# Walking a nanobody across a fimbrial protein, one candidate at a time

The target is a fimbrial protein from Burkholderia pseudomallei; the sequence shown may be only one of its domains.

Target sequence: GATAFDISVSCDEYAGNVVTSFEHGPTANENGNLDVEDPNDGQSATGVQIQLVNGDVSPIKVGDLSTMKTVPVEASTPTPIPFFARYYATGKSGAGKVRTHVTFVIQML

Starting nanobody, numbered sequentially along the chain as shown: QVQLVESGGGLVQAGGSLRLSCAASGFTVSEAYMAWYRQAPGKEREWVAAIFPLIDETKYADSVKGRFTISRDNAKNTVYLQMNSLKPEDTAVYYCYVLLKDNYWGQGTQVTVSA

The predicted pose of the binder on its target:
């Protein structure tokens, strides 16, 4: 299944549209997904990646701003920006721990 | 064409209840992130409550937690905001919002809570 999460944005003096960009870092891969960390530690899951998904269920390619959504925010009011994380199978899956990470930036438009 | 039509607003005494409806067309409510915002006179529009697509996960602003409930009726393609224990500070125009390829807003429905 998928796990919902949000990034809550509160800007003191800005009202308008923002976009979240997930940066291409060490866990990002050629599919636009995130790799499981420590794949050779004997405890981590195999044959799976983590795919990020927008709140409208459209897939995100990490590092590709064209796959992100703009969301309106209001000054001094927390606004959640919705996302999902889901497993993406790359082959025969092996059970184990799943940990990954990604850096994001909020850009004011 | 995407359309959102709010209804159910009105005048109510403090402590009372109202249920707002947002009838949607042009998309399926169970497949979209939907939210309610509100705007009081002289204030900026603020997020109030949201419901996630495909699951019934909901989120609320702190000012309304425990008093407001967002829900959807997939058969009627409609999202609701049940507002209980209303306070004068809940007085605002309430807007329905959907996140699709673009952002879409309804025209709003007025809620007025008298002391």
């Amino acid at each position: 299944g998928a796990t919902a999460f949000d990034i809550s944005v509160s800007c003191d003096e800005y009202a308008g549209n923002v976009v979240t960009s997930f940066e291409h870092g060490p866990t990002a891969n050629e599919n636009g997904n995130l790799d499981v960390e420590d794949p050779n530690d004997g405890q981590s899951a195999t044959g799976v990646q983590i795919q990020l998904v927008n709140g409208d269920v459209s897939p995100i390619k990490v590092g590709d701003l064209s796959t992100m959504k703009t969301v309106p925010v209001e000054a001094s009011t927390p606004t959640p920006i919705p996302f999902f994380a889901r497993y993406y199978a790359t082959g025969k899956s092996g059970a184990g721990k799943v940990r990954t990470h990604v850096t994001f930036v909020i850009q004011m438009l | 064409q995407v359309q959102l039509v709010e209804s159910g607003g009105g005048l109510v005494q403090a402590g009372g209840s109202l249920r707002l409806s947002c009838a949607a067309s042009g998309f399926t409510v169970s497949e979209a992130y939907m939210a309610w915002y509100r705007q009081a006179p002289g204030k900026e529009r603020e997020w109030v409550a949201a419901i996630f697509p495909l699951i019934d996960e909901t989120k609320y602003a702190d000012s309304v937690k425990g008093r407001f409930t967002i829900s959807r009726d997939n058969a009627k393609n409609t999202v609701y905001l049940q507002m209980n224990s209303l306070k004068p500070e809940d007085t605002a125009v309430y807007y329905c919002y959907v996140l699709l390829k673009d952002n879409y807003w309804g025209q709003g429905t007025q809620v007025t809570v008298s002391a």

Everything said here about structure and binding comes from computational prediction, not from measurement.

1. The first candidate carried a replacement in CDR1 of the binder, Tyr33 to Gly. In the starting design, Tyr33 lay against Gly55 and Pro82 of the target. By the score, the candidate was inferior to the starting design, which therefore remained the working design. The model could not place Gly33 with confidence. Glycine has no side chain, so the likely reason is that the aromatic surface covering Gly55 and Pro82 was lost.

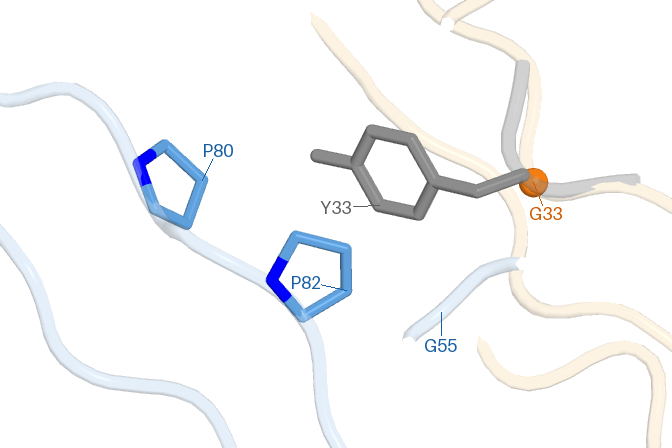
Tyr33 to Gly, laid onto the earlier design's pose, near target residues Gly55, Pro80 and Pro82; the old side chain is gray, the new residue orange and the target blue. Throughout, dashed lines are the polar contacts of just the one model drawn; the text counts only contacts that most of the models share.

2. The next replacement was Pro53 to Tyr, in CDR2. Pro53 had nestled against target residues Val57 and Phe84, both nonpolar. The modelled interface deteriorated, and the working design was left unchanged. No trustworthy position emerged for Tyr53. Tyrosine is much larger than proline, and its bulk may have been hard to fit in a space that a compact residue had filled.

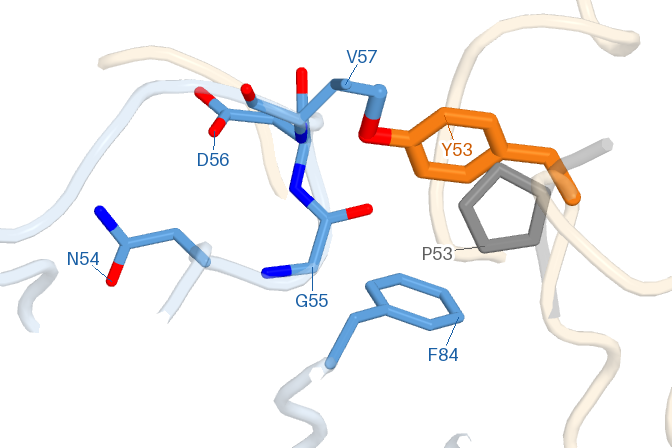
Pro53 to Tyr beside target residues Asn54, Gly55, Asp56, Val57 and Phe84.

3. In CDR3, Leu99 to Val was the replacement. Leu99 shared its target neighbors, Gly55 and Pro82, with the binder's Tyr33. This candidate came out behind in the prediction and was not carried forward. Its predicted placement was too uncertain to yield contacts for Val99. Valine is also nonpolar but shorter, so it may simply have reached the target less well.

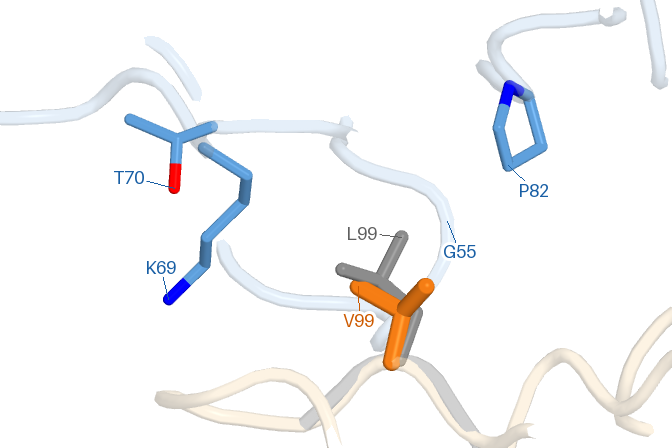
Leu99 to Val, laid onto the earlier design's pose, near target residues Gly55, Lys69, Thr70 and Pro82.

4. Lys59 to Thr came next, also in CDR2. Lys59 had packed against the target's Asp6 and formed a salt bridge with it. There was a predicted loss, so Lys59 stayed in the working design. The model gave no dependable pose for Thr59. Threonine is shorter and uncharged: it cannot form a salt bridge with Asp6, which is the probable cause of the loss.

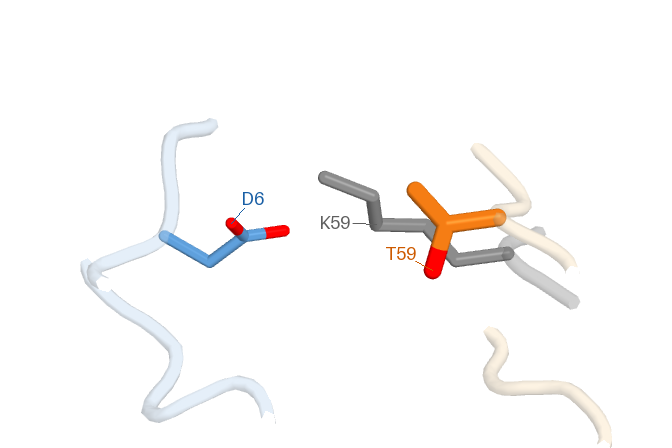
Lys59 to Thr beside the target's Asp6.

5. This candidate combined two replacements, Tyr33 to Met in CDR1 and Phe52 to Met in CDR2. Tyr33 touched the target's Gly55 and Pro82, while Phe52 covered Ala4, Pro82 and Phe84. The pair was inferior by the score, and the working design kept both aromatic residues. Neither methionine was positioned confidently. Methionine is nonpolar but not aromatic, so the loss of two rings may have mattered; how much each replacement contributed cannot be told from this candidate.

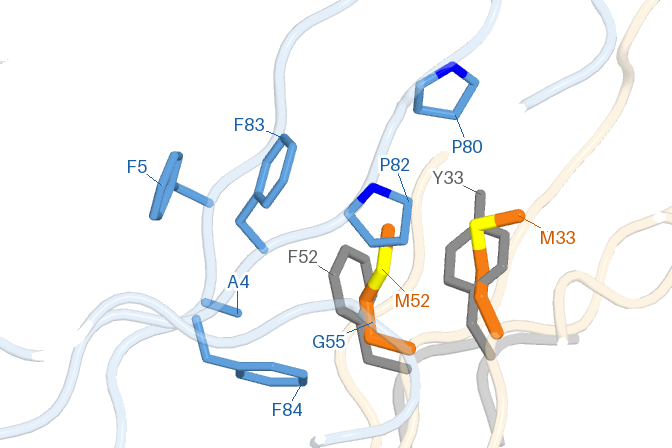
Tyr33 to Met and Phe52 to Met near target residues Ala4, Phe5, Gly55, Pro80, Pro82, Phe83 and Phe84.

6. Leu54 to Ile, in CDR2, exchanged one nonpolar side chain for another of the same size but different branching. Leu54 had rested on the target's Val57. The prediction put this candidate about level with the working design, which was retained. Ile54 kept no lasting contact with the target. Elsewhere, the binder's Ile55 gained packing on Ala4, while its Glu44 lost packing on Ala75. These small exchanges may have roughly offset one another.

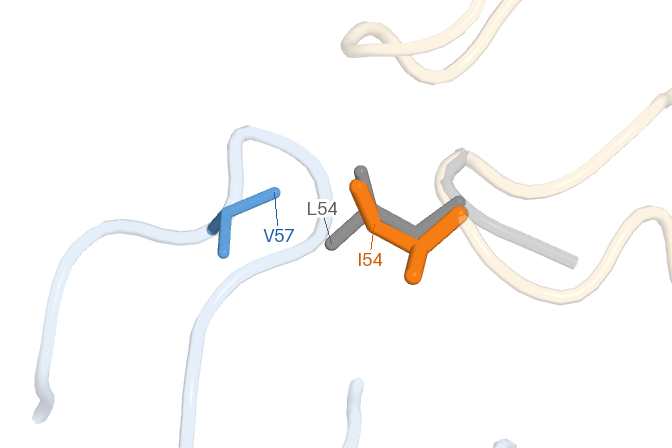
Leu54 to Ile beside the target's Val57.

7. Near the end of CDR3, the replacement was Asn103 to Lys. The side chain of Asn103 had hydrogen-bonded to the backbone of the target's Thr70 and also packed on Pro72. The candidate fell behind in the prediction, so Asn103 remained. Where Lys103 would sit was left unresolved. Lysine lacks asparagine's amide group and is longer and charged, so it was probably a poor substitute for this polar contact.

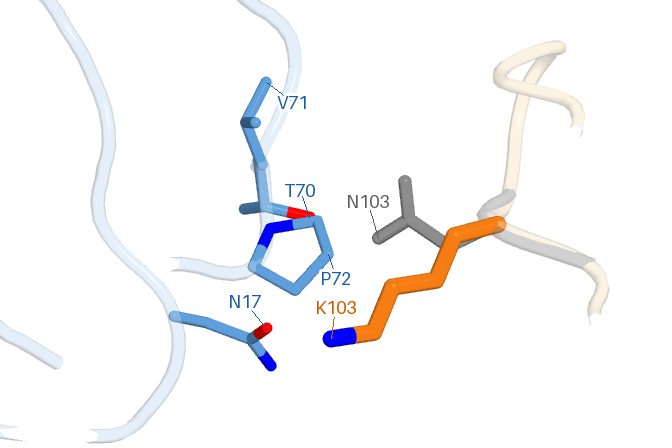
Asn103 to Lys, laid onto the earlier design's pose, near target residues Asn17, Thr70, Val71 and Pro72.

8. Ile55 to Asp placed a negative charge in CDR2. Ile55 had packed against the target's Phe84. The modelled interface became worse, and the working design again carried over unaltered. No reliable contacts could be assigned to Asp55. A charged side chain is a poor match for the nonpolar ring of Phe84, which offers a likely explanation.

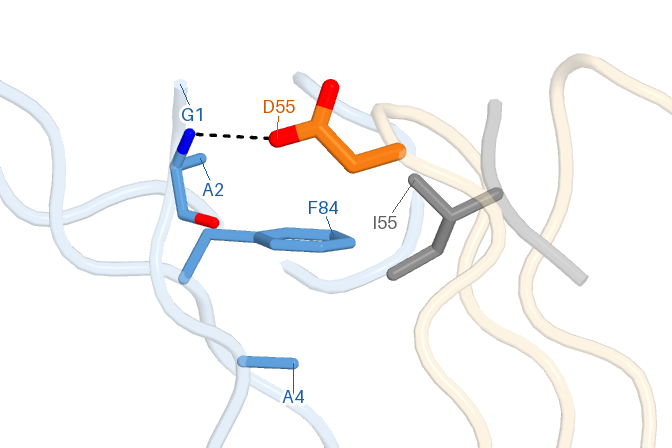
Ile55 to Asp near target residues Gly1, Ala2, Ala4 and Phe84.

9. Phe52 to Ala altered CDR2 on its own, with Tyr33 left in place. Phe52 had spanned Ala4, Pro82 and Phe84 of the target. By the score this candidate was inferior, and Phe52 stayed. The pose of Ala52 was uncertain. Alanine's small side chain can cover little of the surface that the phenylalanine ring had covered, so lost nonpolar contact is the simplest inference.

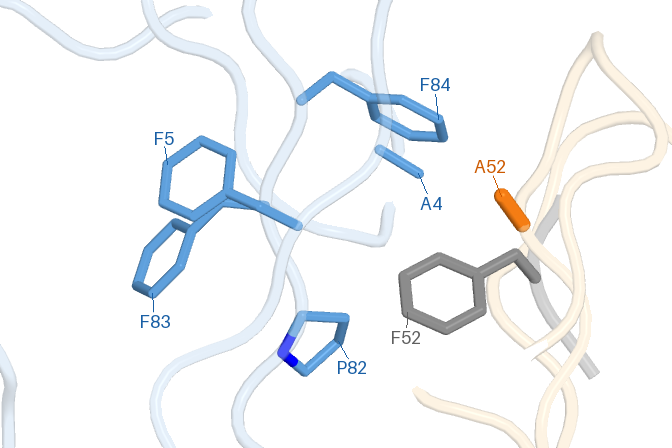
Phe52 to Ala near target residues Ala4, Phe5, Pro82, Phe83 and Phe84.

10. The candidate after that had Leu99 to His in CDR3. As before, Leu99 in the working design packed on the target's Gly55 and Pro82. The outcome was a predicted loss, and the replacement was dropped. The model did not settle His99 into a confident position. Histidine has a ring, but it is more polar than leucine and probably suits this nonpolar contact less well.

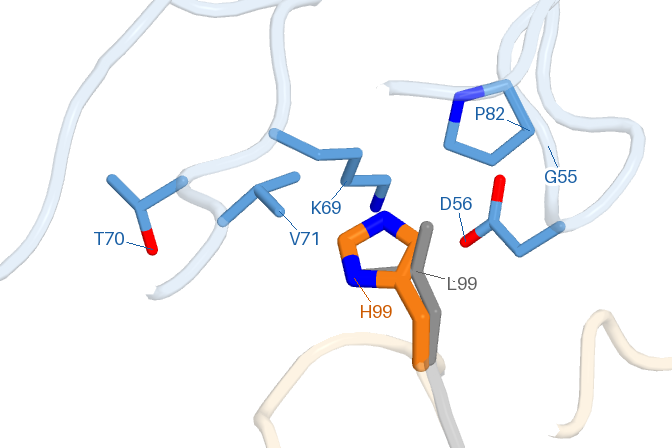
Leu99 to His, laid onto the earlier design's pose, near target residues Gly55, Asp56, Lys69, Thr70, Val71 and Pro82.

11. Tyr33 to Lys returned to CDR1, where tyrosine's ring lay against the target's Gly55 and Pro82. The candidate came out behind the working design, which did not change. Lys33 had no well-supported placement. Lysine is long enough to reach out, but it is charged and has no ring, so it likely made a weak replacement for an aromatic contact with proline.

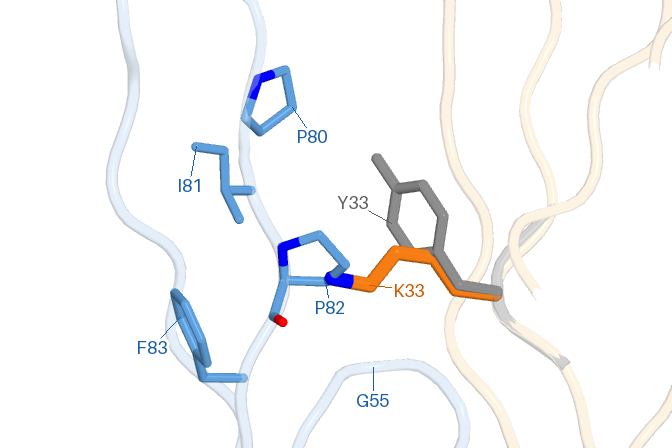
Tyr33 to Lys, laid onto the earlier design's pose, near target residues Gly55, Pro80, Ile81, Pro82 and Phe83.

12. Phe52 to Trp substituted a larger aromatic residue in CDR2. Phe52 had packed on the target's Ala4, Pro82 and Phe84. The modelled interface improved by a large margin, and this candidate became the working design. Trp52 kept all three contacts, added packing on Asp6, and its side chain hydrogen-bonded to the backbone of Phe83. The wider ring system and its polar NH group plausibly account for much of the predicted gain.

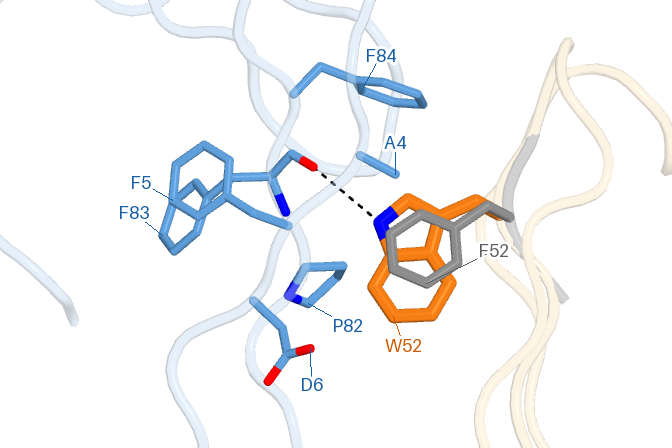
Phe52 to Trp among target residues Ala4, Phe5, Asp6, Pro82, Phe83 and Phe84.

13. With Trp52 now in place, the next replacement was Tyr97 to Phe in CDR3, which removes only a hydroxyl group. Tyr97 had packed on the target's Pro72. This candidate was inferior by the score, so Tyr97 was kept. Phe97 still packed on Pro72, though the binder's Glu44 lost its contact with Ala75. The hydroxyl may matter, but the listed contacts do not show how.

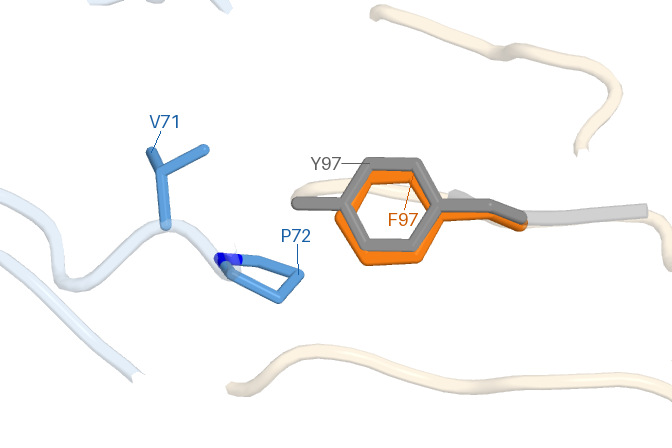
Tyr97 to Phe beside target residues Val71 and Pro72.

14. Lys101 to Gly removed a long, charged side chain from CDR3. Lys101 had made only marginal contact with the target's Asp56 and Lys69. The candidate came out ahead in the prediction and became the working design. Gly101 formed a hydrogen bond through its own backbone to Asp56, although the binder's Leu99 lost its packing on Pro82. The new backbone bond may have outweighed that lost contact.

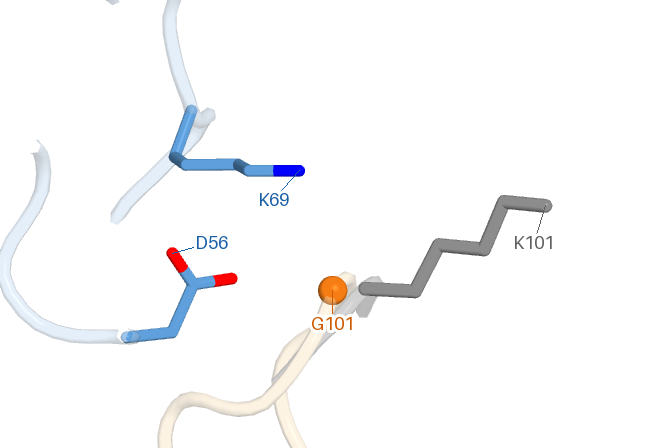
Lys101 to Gly near target residues Asp56 and Lys69.

15. Tyr97 to Ala, in CDR3, removed the ring that packed on the target's Pro72. The result was a large predicted loss, and the working design held. Ala97 made no lasting contact with the target. Asn103 picked up packing on Pro72, but Tyr37 and Trp47 lost contact with Thr79, and Leu99 lost contact with Gly55. Alanine is probably too small to replace the tyrosine's coverage of Pro72, and the disturbance extended beyond that position.

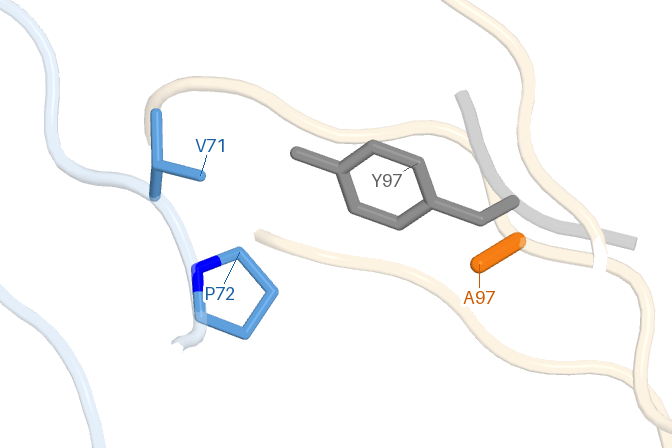
Tyr97 to Ala beside target residues Val71 and Pro72.

16. Asn103 to Thr exchanged one polar CDR3 residue for a smaller one. In the working design, the side chain of Asn103 hydrogen-bonded to the backbone of Thr70 on the target. The modelled interface deteriorated sharply, and Asn103 was retained. Thr103 packed on Pro72 but lacked that hydrogen bond. In the binder, Tyr37 also lost contact with Glu74 and Thr79, and Leu99 with Gly55. Losing the amide group likely contributed.

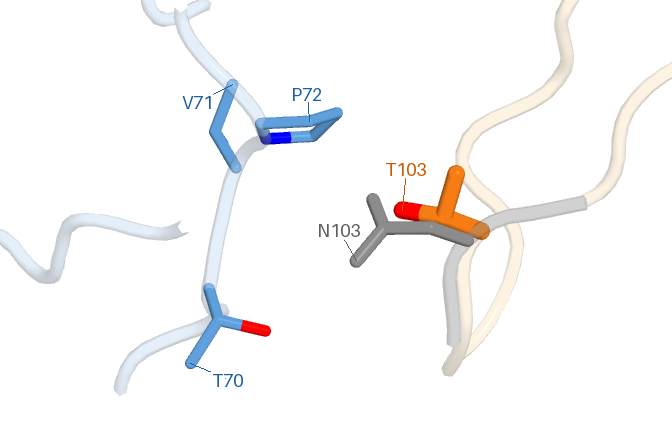
Asn103 to Thr near target residues Thr70, Val71 and Pro72.

17. Two replacements arrived together: Pro53 to Thr in CDR2 and Leu100 to Ser in CDR3. Pro53 had packed on the target's Val57 and Phe84, whereas Leu100 only grazed Asp56. The pair was superior by the score and became the working design. Thr53 held no steady contact, and Ser100 still only grazed Asp56. Around them, Leu54 gained packing on Phe84, Leu99 gained packing on Lys69, and the backbone of Gly101 added a hydrogen bond to Lys69; Trp47 lost contact with Thr79. The gain may reflect these neighboring contacts, but the two replacements cannot be credited separately.

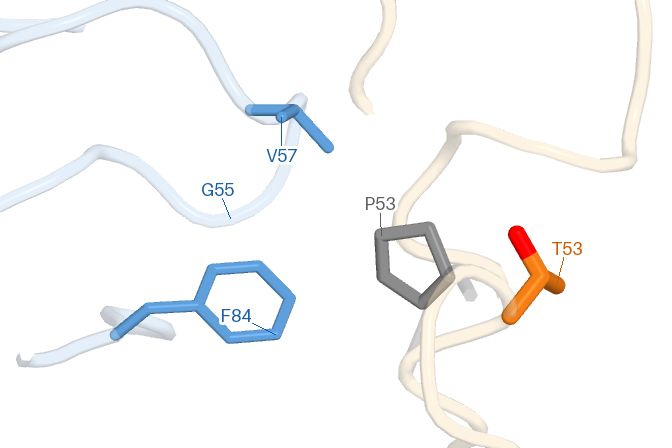
Pro53 to Thr near target residues Gly55, Val57 and Phe84.

18. Gly101 to Lys put a lysine back at this CDR3 position. The backbone of Gly101 had been hydrogen-bonded to the target's Asp56 and Lys69. The score was practically unchanged, and the working design kept Gly101. Lys101 preserved both backbone hydrogen bonds, which may be why the side chain made so little difference here.

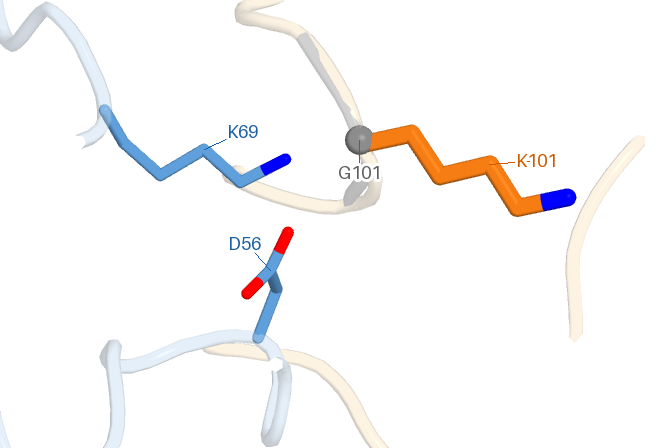
Gly101 to Lys near target residues Asp56 and Lys69.

The best design overall was the candidate with Pro53 to Thr and Leu100 to Ser, which also carried Phe52 to Trp and Lys101 to Gly from earlier. It was predicted to be far better than the starting nanobody, with a confidently modelled interface.

Final design: QVQLVESGGGLVQAGGSLRLSCAASGFTVSEAYMAWYRQAPGKEREWVAAIWTLIDETKYADSVKGRFTISRDNAKNTVYLQMNSLKPEDTAVYYCYVLSGDNYWGQGTQVTVSA

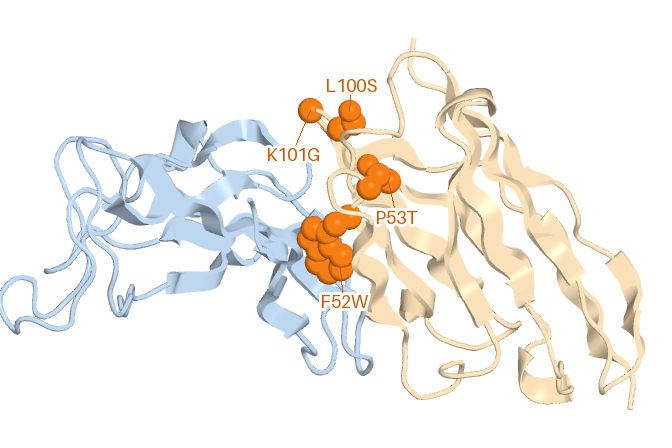
The whole final complex, with the target in pale blue, the binder in pale orange, and the side chains that differ from the start as orange spheres.

## What this target wants from a binder

The predictions favor a broad aromatic residue at binder position 52, set against the target's Ala4, Pro82 and Phe84. Tryptophan was well ahead of phenylalanine, and alanine fell behind it. Tyrosine was favored at position 33, near Gly55 and Pro82, over glycine and lysine. Methionine also did poorly at both positions, but only as a pair.

In CDR3, the predictions favor tyrosine at 97 against Pro72; even phenylalanine lost ground. Leucine was preferred to valine or histidine at 99, and asparagine to lysine or threonine at 103, where its side chain reaches the backbone of Thr70. At 59, lysine suits the negative charge of Asp6 better than threonine does. At 55, a nonpolar residue is favored beside Phe84, and aspartate is best avoided.

Other positions leave more room. Leucine and isoleucine were about equal at 54. Glycine beat lysine at 101 in one background but only matched it in a later one, so the backbone contacts there may matter more than the side chain. At 53, bulky tyrosine was disfavored, while threonine appeared in a better candidate only alongside serine at 100, so neither has proven value alone. Framework residues such as Arg45, which forms a modelled salt bridge with Glu74, also contribute contacts, but they were never varied, and their importance remains open.